Designing a minibinder against Cmr5

The target is the CRISPR type III-B/RAMP module-associated protein Cmr5 from Thermococcaceae.

Target sequence: MDIKTLDQERAEFAYRSVLEVANLSVKDSKGNDRGSEVGSKYRSYVKSAPVLILTNGLGQALAFYRSKIKPEANIVGPNENTDNQNNSVLYTKLPEWIIKMMTETKTDKTPKFSADRLAYAYLYKHIAEWLGERGLTDGKDPLKAYTEKNALNAVLLTEETIAFLNWLRRFADAMLEEDKESGEGA

Starting binder sequence: SLIKELKKTVENVDPKDKKAVAAAKVLKEFWESDKDGNLSDEEIEAFQDATVVIYVYMLKLEKKKKKN

Folding the sequences together gives this model.
């Protein structure tokens, strides 16, 4: 693939990804719209993601994100289809399932809203979708694909993820508000 | 596709928006260039900055259309 064409496709995908977060409207149990807060946390997590990957490796970074988006037992998203015997958590769908659980359930067991978890879920979703679009994950979750790859393919996954995150960071800076907890000195 | 819309937008930028005009010039030069893979770090950064500027410009146009 032409390097210029690939990088432009990467930029377009990153723009669409950030726009999804920028347009997010989601209400907590008190009726307050928390979409802007999710966006601000997403912006912060995208900015730190390359350092996390370069310091700890892609596998550990992905595992960290999964640990942040793994819901409590009461809010685990459903498998998409149980009749194939290949049931797995579809992390690309997890933000929608979290929102559905928080907006449709009206019991004392309703999961508390967490902007942090939603922001990590969107970040993981976008990484997973891009790597899948590139054909690098064989239709699998990116952490599973990473652990199954030989050393060369693991490097390719890592390089592609960092290239995508650089575009995500640029669009997040331009389109999302700064998280008030991130401070001014950075 | 948004890439087609991006290229169309670059050709029709509001001449009074100096930032968008400058970014459009950078993108046109990039697309017309034969420098596949031989861009300096400065040229790459200029391309990336201009790309973001034009996508944000497109977003602002869409928001104005929705208010009308």
């Amino acid at each position: 693939m032409d390097i210029k064409t690939l990088d432009q496709e990467r930029a377009e995908f990153a723009y669409r990804s950030v726009l999804e977060v920028a347009n997010l409207s989601v209400k907590d149990s008190k009726g307050n719209d928390r979409g802007s807060e999710v966006g601000s946390k997403y912006r912060s997590y995208v900015k730190s993601a390359p350092v996390l990957i370069l310091t700890n490796g892609l596998g550990q970074a992905l595992a960290f994100y999964r640990s942040k988006i793994k819901p409590e037992a009461n809010i685990v998203g459903p498998n998409e289809n149980t009749d194939n015997q290949n049931n797995s958590v579809l992390y690309t769908k997890l933000p929608e399932w979290i929102i559905k659980m928080m907006t449709e359930t009206k019991t004392d067991k309703t999961p508390k809203f967490s902007a942090d978890r939603l922001a990590y879920a969107y970040l993981y979703k976008h990484i997973a979708e891009w790597l899948g679009e590139r054909g690098l994950t064989d239709g699998k979750d990116p952490l599973k694909a990473y652990t199954e790859k030989n050393a060369l393919n693991a490097v390719l996954l890592t390089e592609e993820t960092i290239a995508f995150l650089n575009w995500l960071r640029r669009f997040a800076d331009a389109m999302l508000e700064e998280d008030k907890e991130s401070g001014e000195g950075a | 596709s948004l890439i087609k819309e991006l290229k169309k937008t670059v050709e029709n930028v509001d001449p009074k928006d100096k930032k968008a005009v400058a970014a459009a010039k950078v993108l046109k030069e990039f697309w017309e260039s034969d420098k596949d893979g031989n861009l300096s770090d400065e040229e790459i950064e200029a391309f990336q900055d201009a790309t973001v500027v034009i996508y944000v410009y497109m977003l602002k146009l869409e928001k104005k259309k929705k208010k009308n």

All structures and binding outcomes described here come from computer prediction, and none has been measured.

1. The first variant changes binder lysine 7 to phenylalanine, in helix 1, and isoleucine 44 to threonine, in helix 3. Neither original residue has a steady contact with the target. The modelled interface improves, and this variant becomes the current lead. The new residues make no steady contact either, and binder Ile3 loses its packing against target Glu9, so the contacts do not explain the gain.

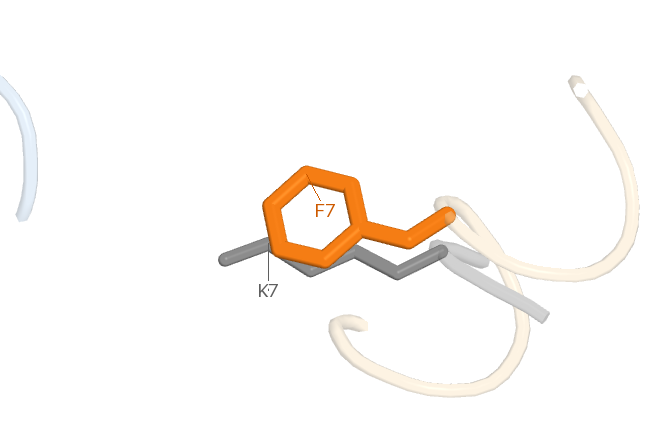
Binder lysine 7 to phenylalanine, with the old side chain gray and the new one orange; target residues, blue in the close-ups, are too distant to appear here. Only one of the repeated predictions is pictured each time, with dashes for its possible hydrogen bonds; the text follows the consensus of the predictions, so the two can differ.

2. In binder helix 3, phenylalanine 47, which has no steady target contact in the current lead, is changed to methionine. The mutation is predicted to be advantageous and is kept. Met47 grazes target Asp7 and Trp167. A flexible side chain may settle beside the tryptophan more easily than a rigid ring, though such light contact is thin evidence.

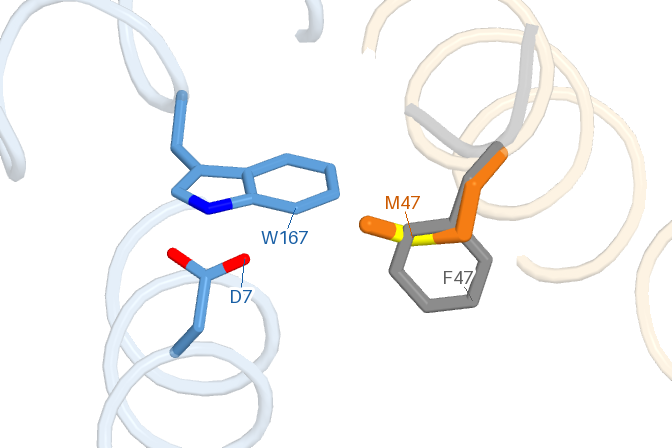
Binder phenylalanine 47 to methionine, with target Asp7 and Trp167.

3. This variant changes serine 40 to threonine, in a binder loop, and glutamine 48 to methionine, in helix 3. Ser40 makes no steady contact, while Gln48 packs against target Trp167 and Arg170 and hydrogen-bonds to the arginine. Predicted binding is improved, and both mutations are carried forward. Met48 gives up the hydrogen bond but keeps the packing and extends it to target Asn166; Thr40 stays clear of the target. Nonpolar packing may suit this patch, although the two mutations cannot be credited separately.

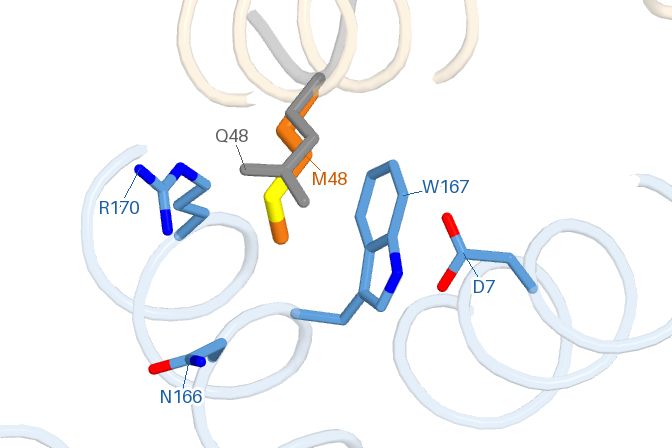
Binder glutamine 48 to methionine, with target Asp7, Asn166, Trp167 and Arg170.

4. Valine 26, a binder helix 2 residue with no steady target contact, is changed to threonine. Predicted binding is essentially unchanged, and the current lead stands. Threonine has much the same shape and also lies outside the interface, which probably explains why it matters so little.

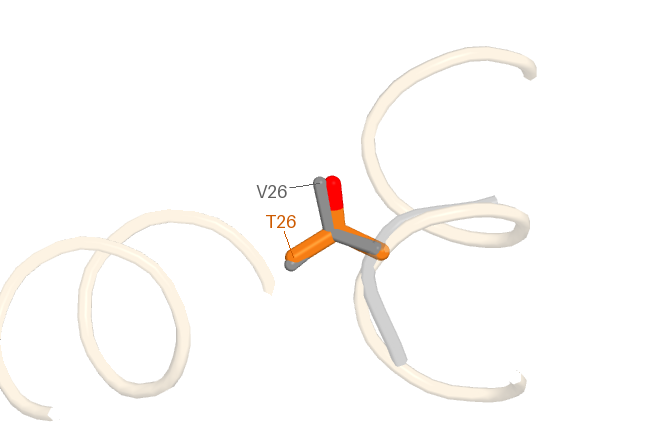
Binder valine 26 to threonine, with no target residue near enough to draw.

5. The next mutation is tyrosine 55 to alanine, in binder helix 3, where the ring packs against target Glu12, Tyr15 and Phe171. The modelled interface deteriorates sharply, and the mutation is discarded. Ala55 reaches only Tyr15. Elsewhere, binder Leu2 loses contact with target Arg16, Ile3 with Glu12, and Leu59 with Leu19, suggesting that the tyrosine also helps seat the residues around it.

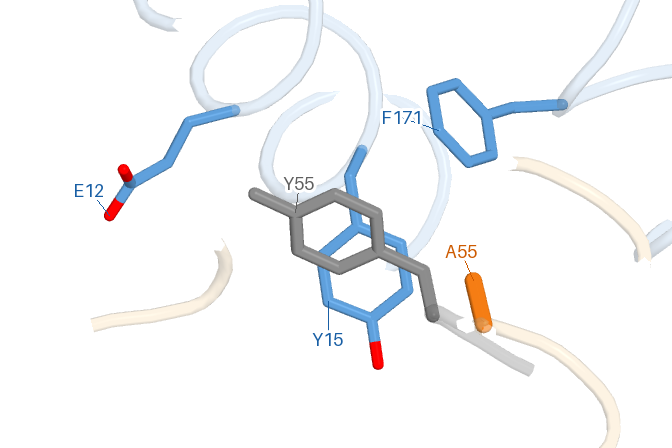
Binder tyrosine 55 to alanine, with target Glu12, Tyr15 and Phe171.

6. Binder threonine 51, which rests against target Trp167 from helix 3, is changed to asparagine. This variant is expected to be a much weaker binder and is set aside. It cannot be placed reliably on the target, so its contacts are unknown. Threonine's compact, branched shape and methyl group may fit the tryptophan in a way that a polar amide does not.

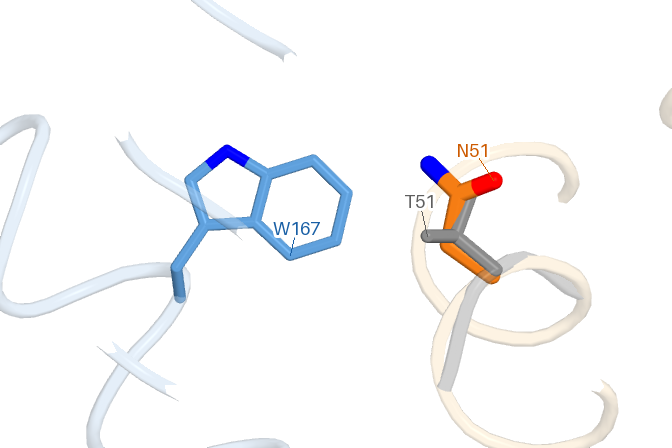
Binder threonine 51 to asparagine, overlaid on the earlier design's pose, with target Trp167.

7. Binder leucine 6 to histidine, in helix 1, is paired with phenylalanine 30 to tyrosine, in helix 2. Leu6 has no steady target contact, and Phe30 only brushes target Lys4. The variant is superior by the score and becomes the current lead. Tyr30 now packs against Lys4, as does binder Asp36, while His6 makes no steady contact. A snugger fit around the lysine is a plausible cause, but a contribution from His6 cannot be excluded.

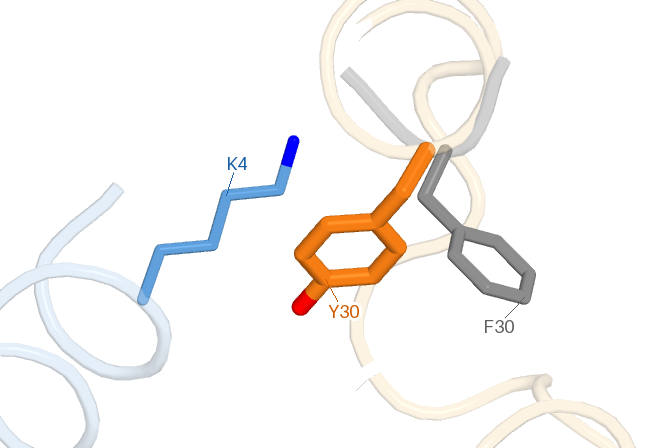
Binder phenylalanine 30 to tyrosine, with target Lys4.

8. Binder tyrosine 55, lying against target Glu12, Tyr15 and Phe171, is changed to methionine. The mutation is predicted to be severely damaging and is not kept. No dependable binding arrangement emerges. Methionine is sizeable and hydrophobic, but it probably cannot replace a broad, flat ring beside the target's aromatic residues.

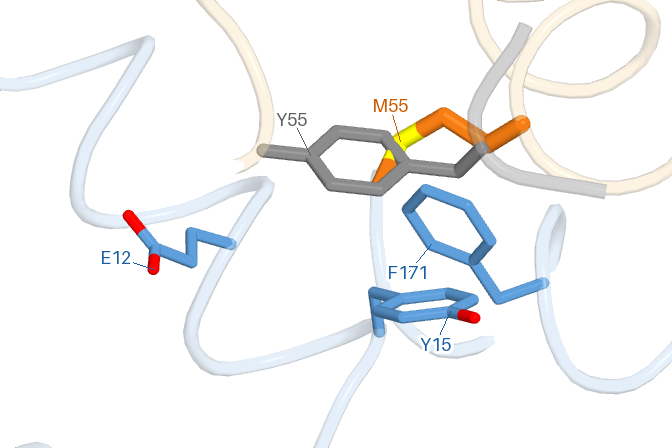
Binder tyrosine 55 to methionine, with target Glu12, Tyr15 and Phe171.

9. This variant changes binder isoleucine 3 to glutamate, in helix 1, and leucine 59 to phenylalanine, in helix 3. In the current lead, Ile3 packs against target Gln8, Glu9 and Glu12, and Leu59 against target Leu19. Predicted binding is greatly reduced, and both mutations are dropped. Glu3 forms a salt bridge with target Lys4 but sits close to the like charge of Glu12, and binder Tyr30 and Asp36 stop packing against Lys4. Phe59 touches target Tyr15 and Met175 as well as Leu19. Repulsion and lost packing around Glu3 may be responsible, though neither mutation is tested alone.

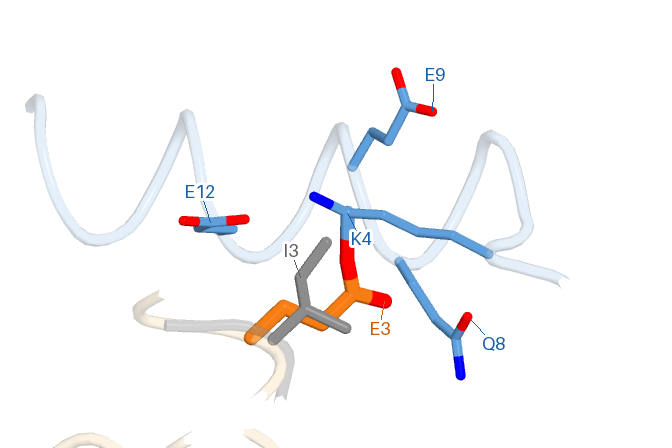
Binder isoleucine 3 to glutamate, with target Lys4, Gln8, Glu9 and Glu12.

10. Binder isoleucine 3 to arginine is a single mutation at the position that contacts target Gln8, Glu9 and Glu12. The result is far inferior by the score, and Ile3 stays. The model finds no convincing placement for the binder, even though arginine complements the glutamates in charge. Since variants with either charge fare badly, this position probably needs compact nonpolar packing against the carbon portions of those target side chains.

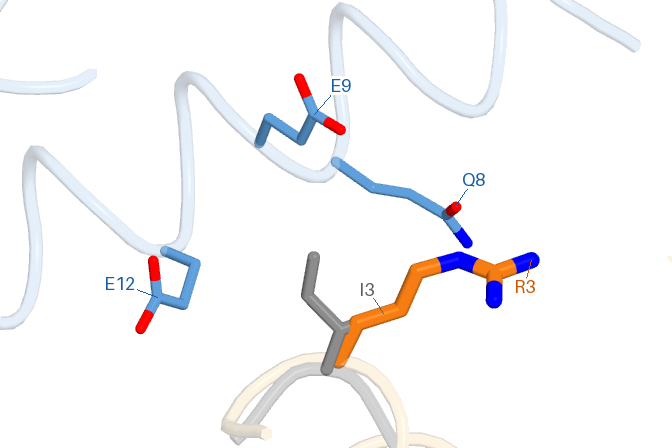
Binder isoleucine 3 to arginine, overlaid on the earlier design's pose, with target Gln8, Glu9 and Glu12.

11. In binder helix 3, aspartate 49 to tyrosine is combined with threonine 51 to serine. Asp49 forms a salt bridge with target Arg170, and Thr51 packs against target Trp167. The modelled interface deteriorates badly, so the current lead is retained. The variant's position on the target is uncertain. Tyrosine removes a negative charge, and serine, like asparagine, lacks threonine's methyl group; either loss could account for the outcome.

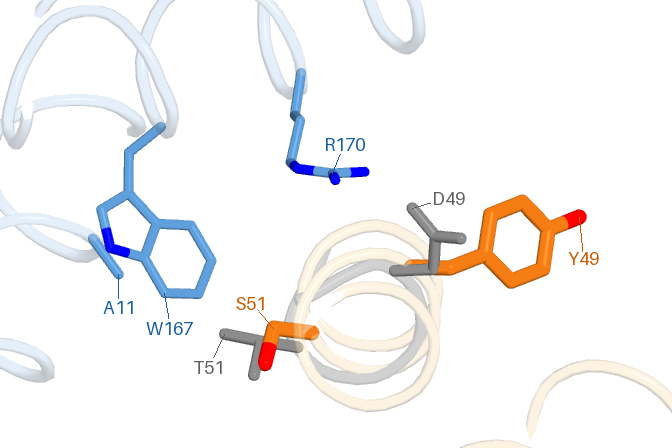
Binder threonine 51 to serine and aspartate 49 to tyrosine, overlaid on the earlier design's pose, with target Ala11, Trp167 and Arg170.

12. Binder tyrosine 55 to histidine puts a different ring at the site formed by target Glu12, Tyr15 and Phe171. A far weaker binder is expected, and the variant is rejected. It yields no trustworthy complex. Histidine is aromatic but smaller and more polar. Taken with alanine and methionine, it suggests that the site needs tyrosine's size and ring together; the role of the hydroxyl remains untested.

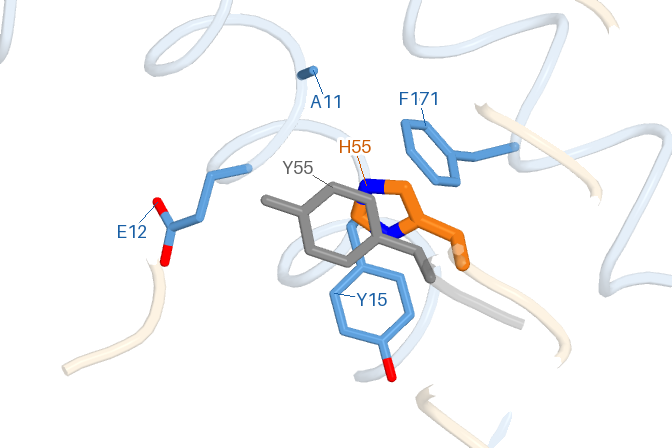
Binder tyrosine 55 to histidine, overlaid on the earlier design's pose, with target Ala11, Glu12, Tyr15 and Phe171.

13. The mutations here are binder leucine 2 to valine, in helix 1, and tyrosine 30 to tryptophan. Leu2 packs against target Glu12, Tyr15 and Arg16, and Tyr30 against target Lys4. Predicted binding is reduced, and neither is adopted. The shorter Val2 no longer reaches Arg16, and binder Val52 loses its packing on target Arg170. Trp30 keeps Lys4, adds a backbone hydrogen bond to it and touches target Gln8. The lost packing may outweigh these additions, but the cost cannot be assigned to one mutation.

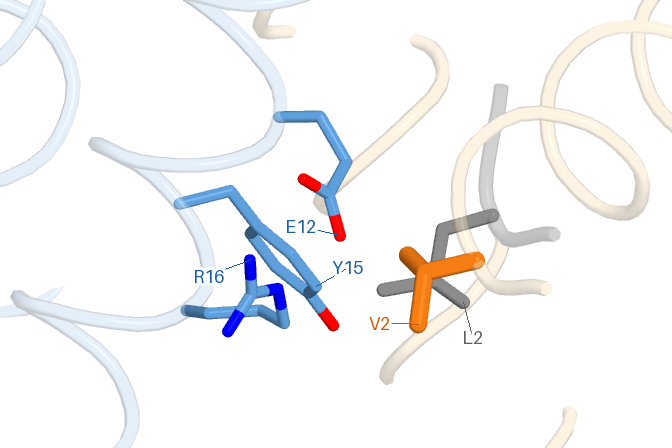
Binder leucine 2 to valine, with target Glu12, Tyr15 and Arg16.

14. Binder tryptophan 31 to alanine, in helix 2, accompanies methionine 47 to arginine. Trp31 lies only lightly against target Lys4 and Gln8, while Met47 packs against target Trp167 in the current lead. The pair is predicted to be tolerated, with no clear gain, so the current lead stays. Ala31 just brushes Lys4, and Arg47 exchanges the tryptophan contact for a salt bridge with target Asp7. Binder Asp36 and Val52 lose their packing on target Lys4 and Arg170, respectively. The new charge pair may roughly offset these losses.

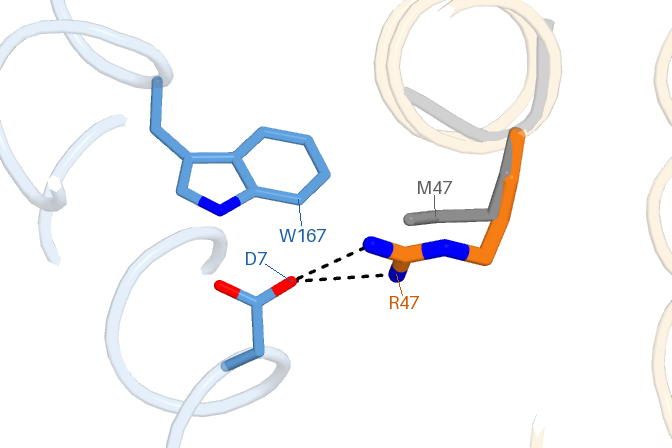
Binder methionine 47 to arginine, with target Asp7 and Trp167.

15. This variant changes binder aspartate 49 to arginine and valine 52 to aspartate, both in helix 3. Asp49 pairs with target Arg170, and Val52 packs against target Arg170 and Phe171. The combination is predicted to be highly damaging and is discarded. The binder has no well-defined position in the model. Arg49 would face a like charge, and Asp52 would put a carboxylate against a hydrophobic ring, so either could be at fault.

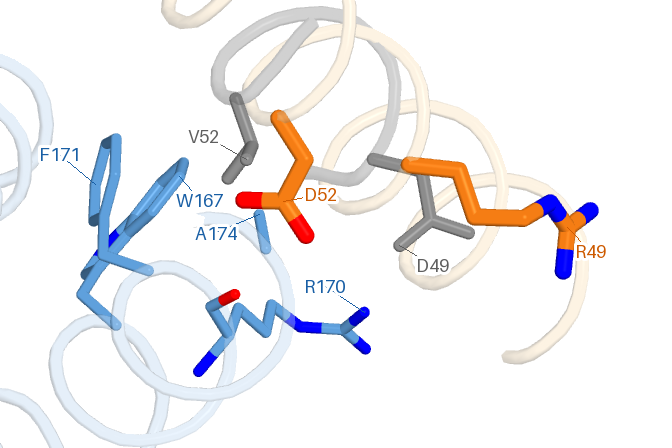
Binder valine 52 to aspartate and aspartate 49 to arginine, overlaid on the earlier design's pose, with target Trp167, Arg170, Phe171 and Ala174.

16. Binder tyrosine 30 to phenylalanine is combined with leucine 59 to phenylalanine. Tyr30 rests against target Lys4, and Leu59 against target Leu19. The variant is inferior by the score and is not carried forward. Phe59 again spreads across target Tyr15, Leu19 and Met175. Phe30 has no steady contact, and binder Asp36 stops packing against Lys4, although binder Ile3 now touches that lysine. The loss is consistent with variant 7 in favoring Tyr30, but the bulk of Phe59 may also contribute.

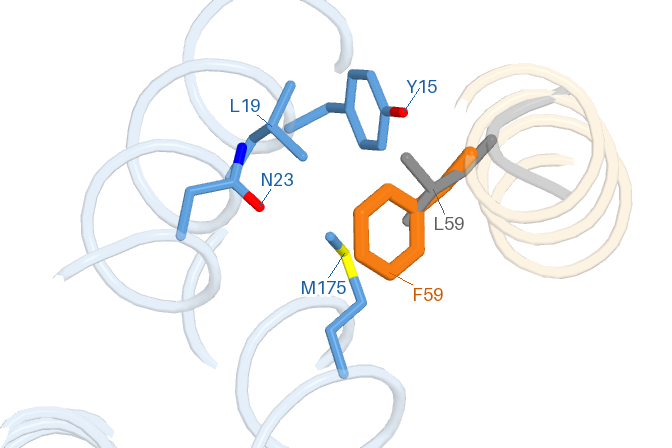
Binder leucine 59 to phenylalanine, with target Tyr15, Leu19, Asn23 and Met175.

The best design overall is variant 7, which differs from the start by carrying His6, Phe7, Tyr30, Thr40, Thr44, Met47 and Met48. Its interface is confidently modelled, and it is expected to be a much stronger binder than the starting design.

Final binder sequence: SLIKEHFKTVENVDPKDKKAVAAAKVLKEYWESDKDGNLTDEETEAMMDATVVIYVYMLKLEKKKKKN

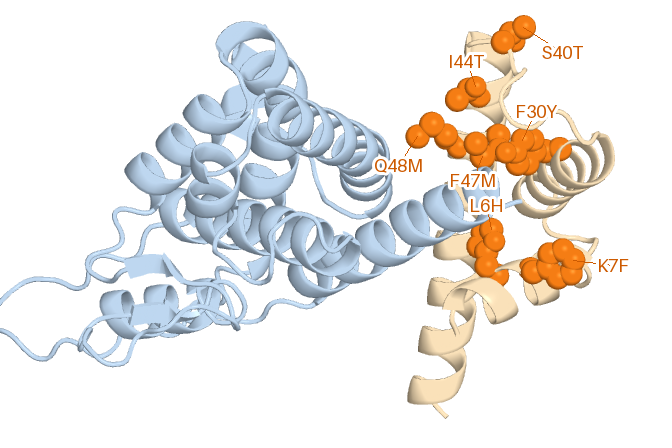
The final complex, with the target pale blue, the binder pale orange and the side chains that differ from the start as orange spheres.

Against Cmr5, the predictions favor a binder whose helix 3 carries most of the interface. The clearest preferences are for tyrosine at binder position 55, against target Glu12, Tyr15 and Phe171, and for compact, branched threonine at 51, against Trp167. In helix 1, they favor isoleucine at 3, despite the acidic target surface there. Methionine at 47 suits the edge of target Trp167, although arginine reaching Asp7 is tolerated alongside Ala31.

Other preferences rest on paired mutations and are less certain: leucine at binder positions 2 and 59, methionine at 48, valine at 52, aspartate at 49 facing target Arg170, and tyrosine at 30 beside target Lys4. In the final model, binder Asp36 and Glu45 also form salt bridges with target Lys4 and Arg170, respectively, though neither is tested. The predictions argue against a smaller or nonaromatic side chain at binder position 55, asparagine or possibly serine at 51, a charge at 3, and, more tentatively, a positive charge at 49 or a negative one at 52.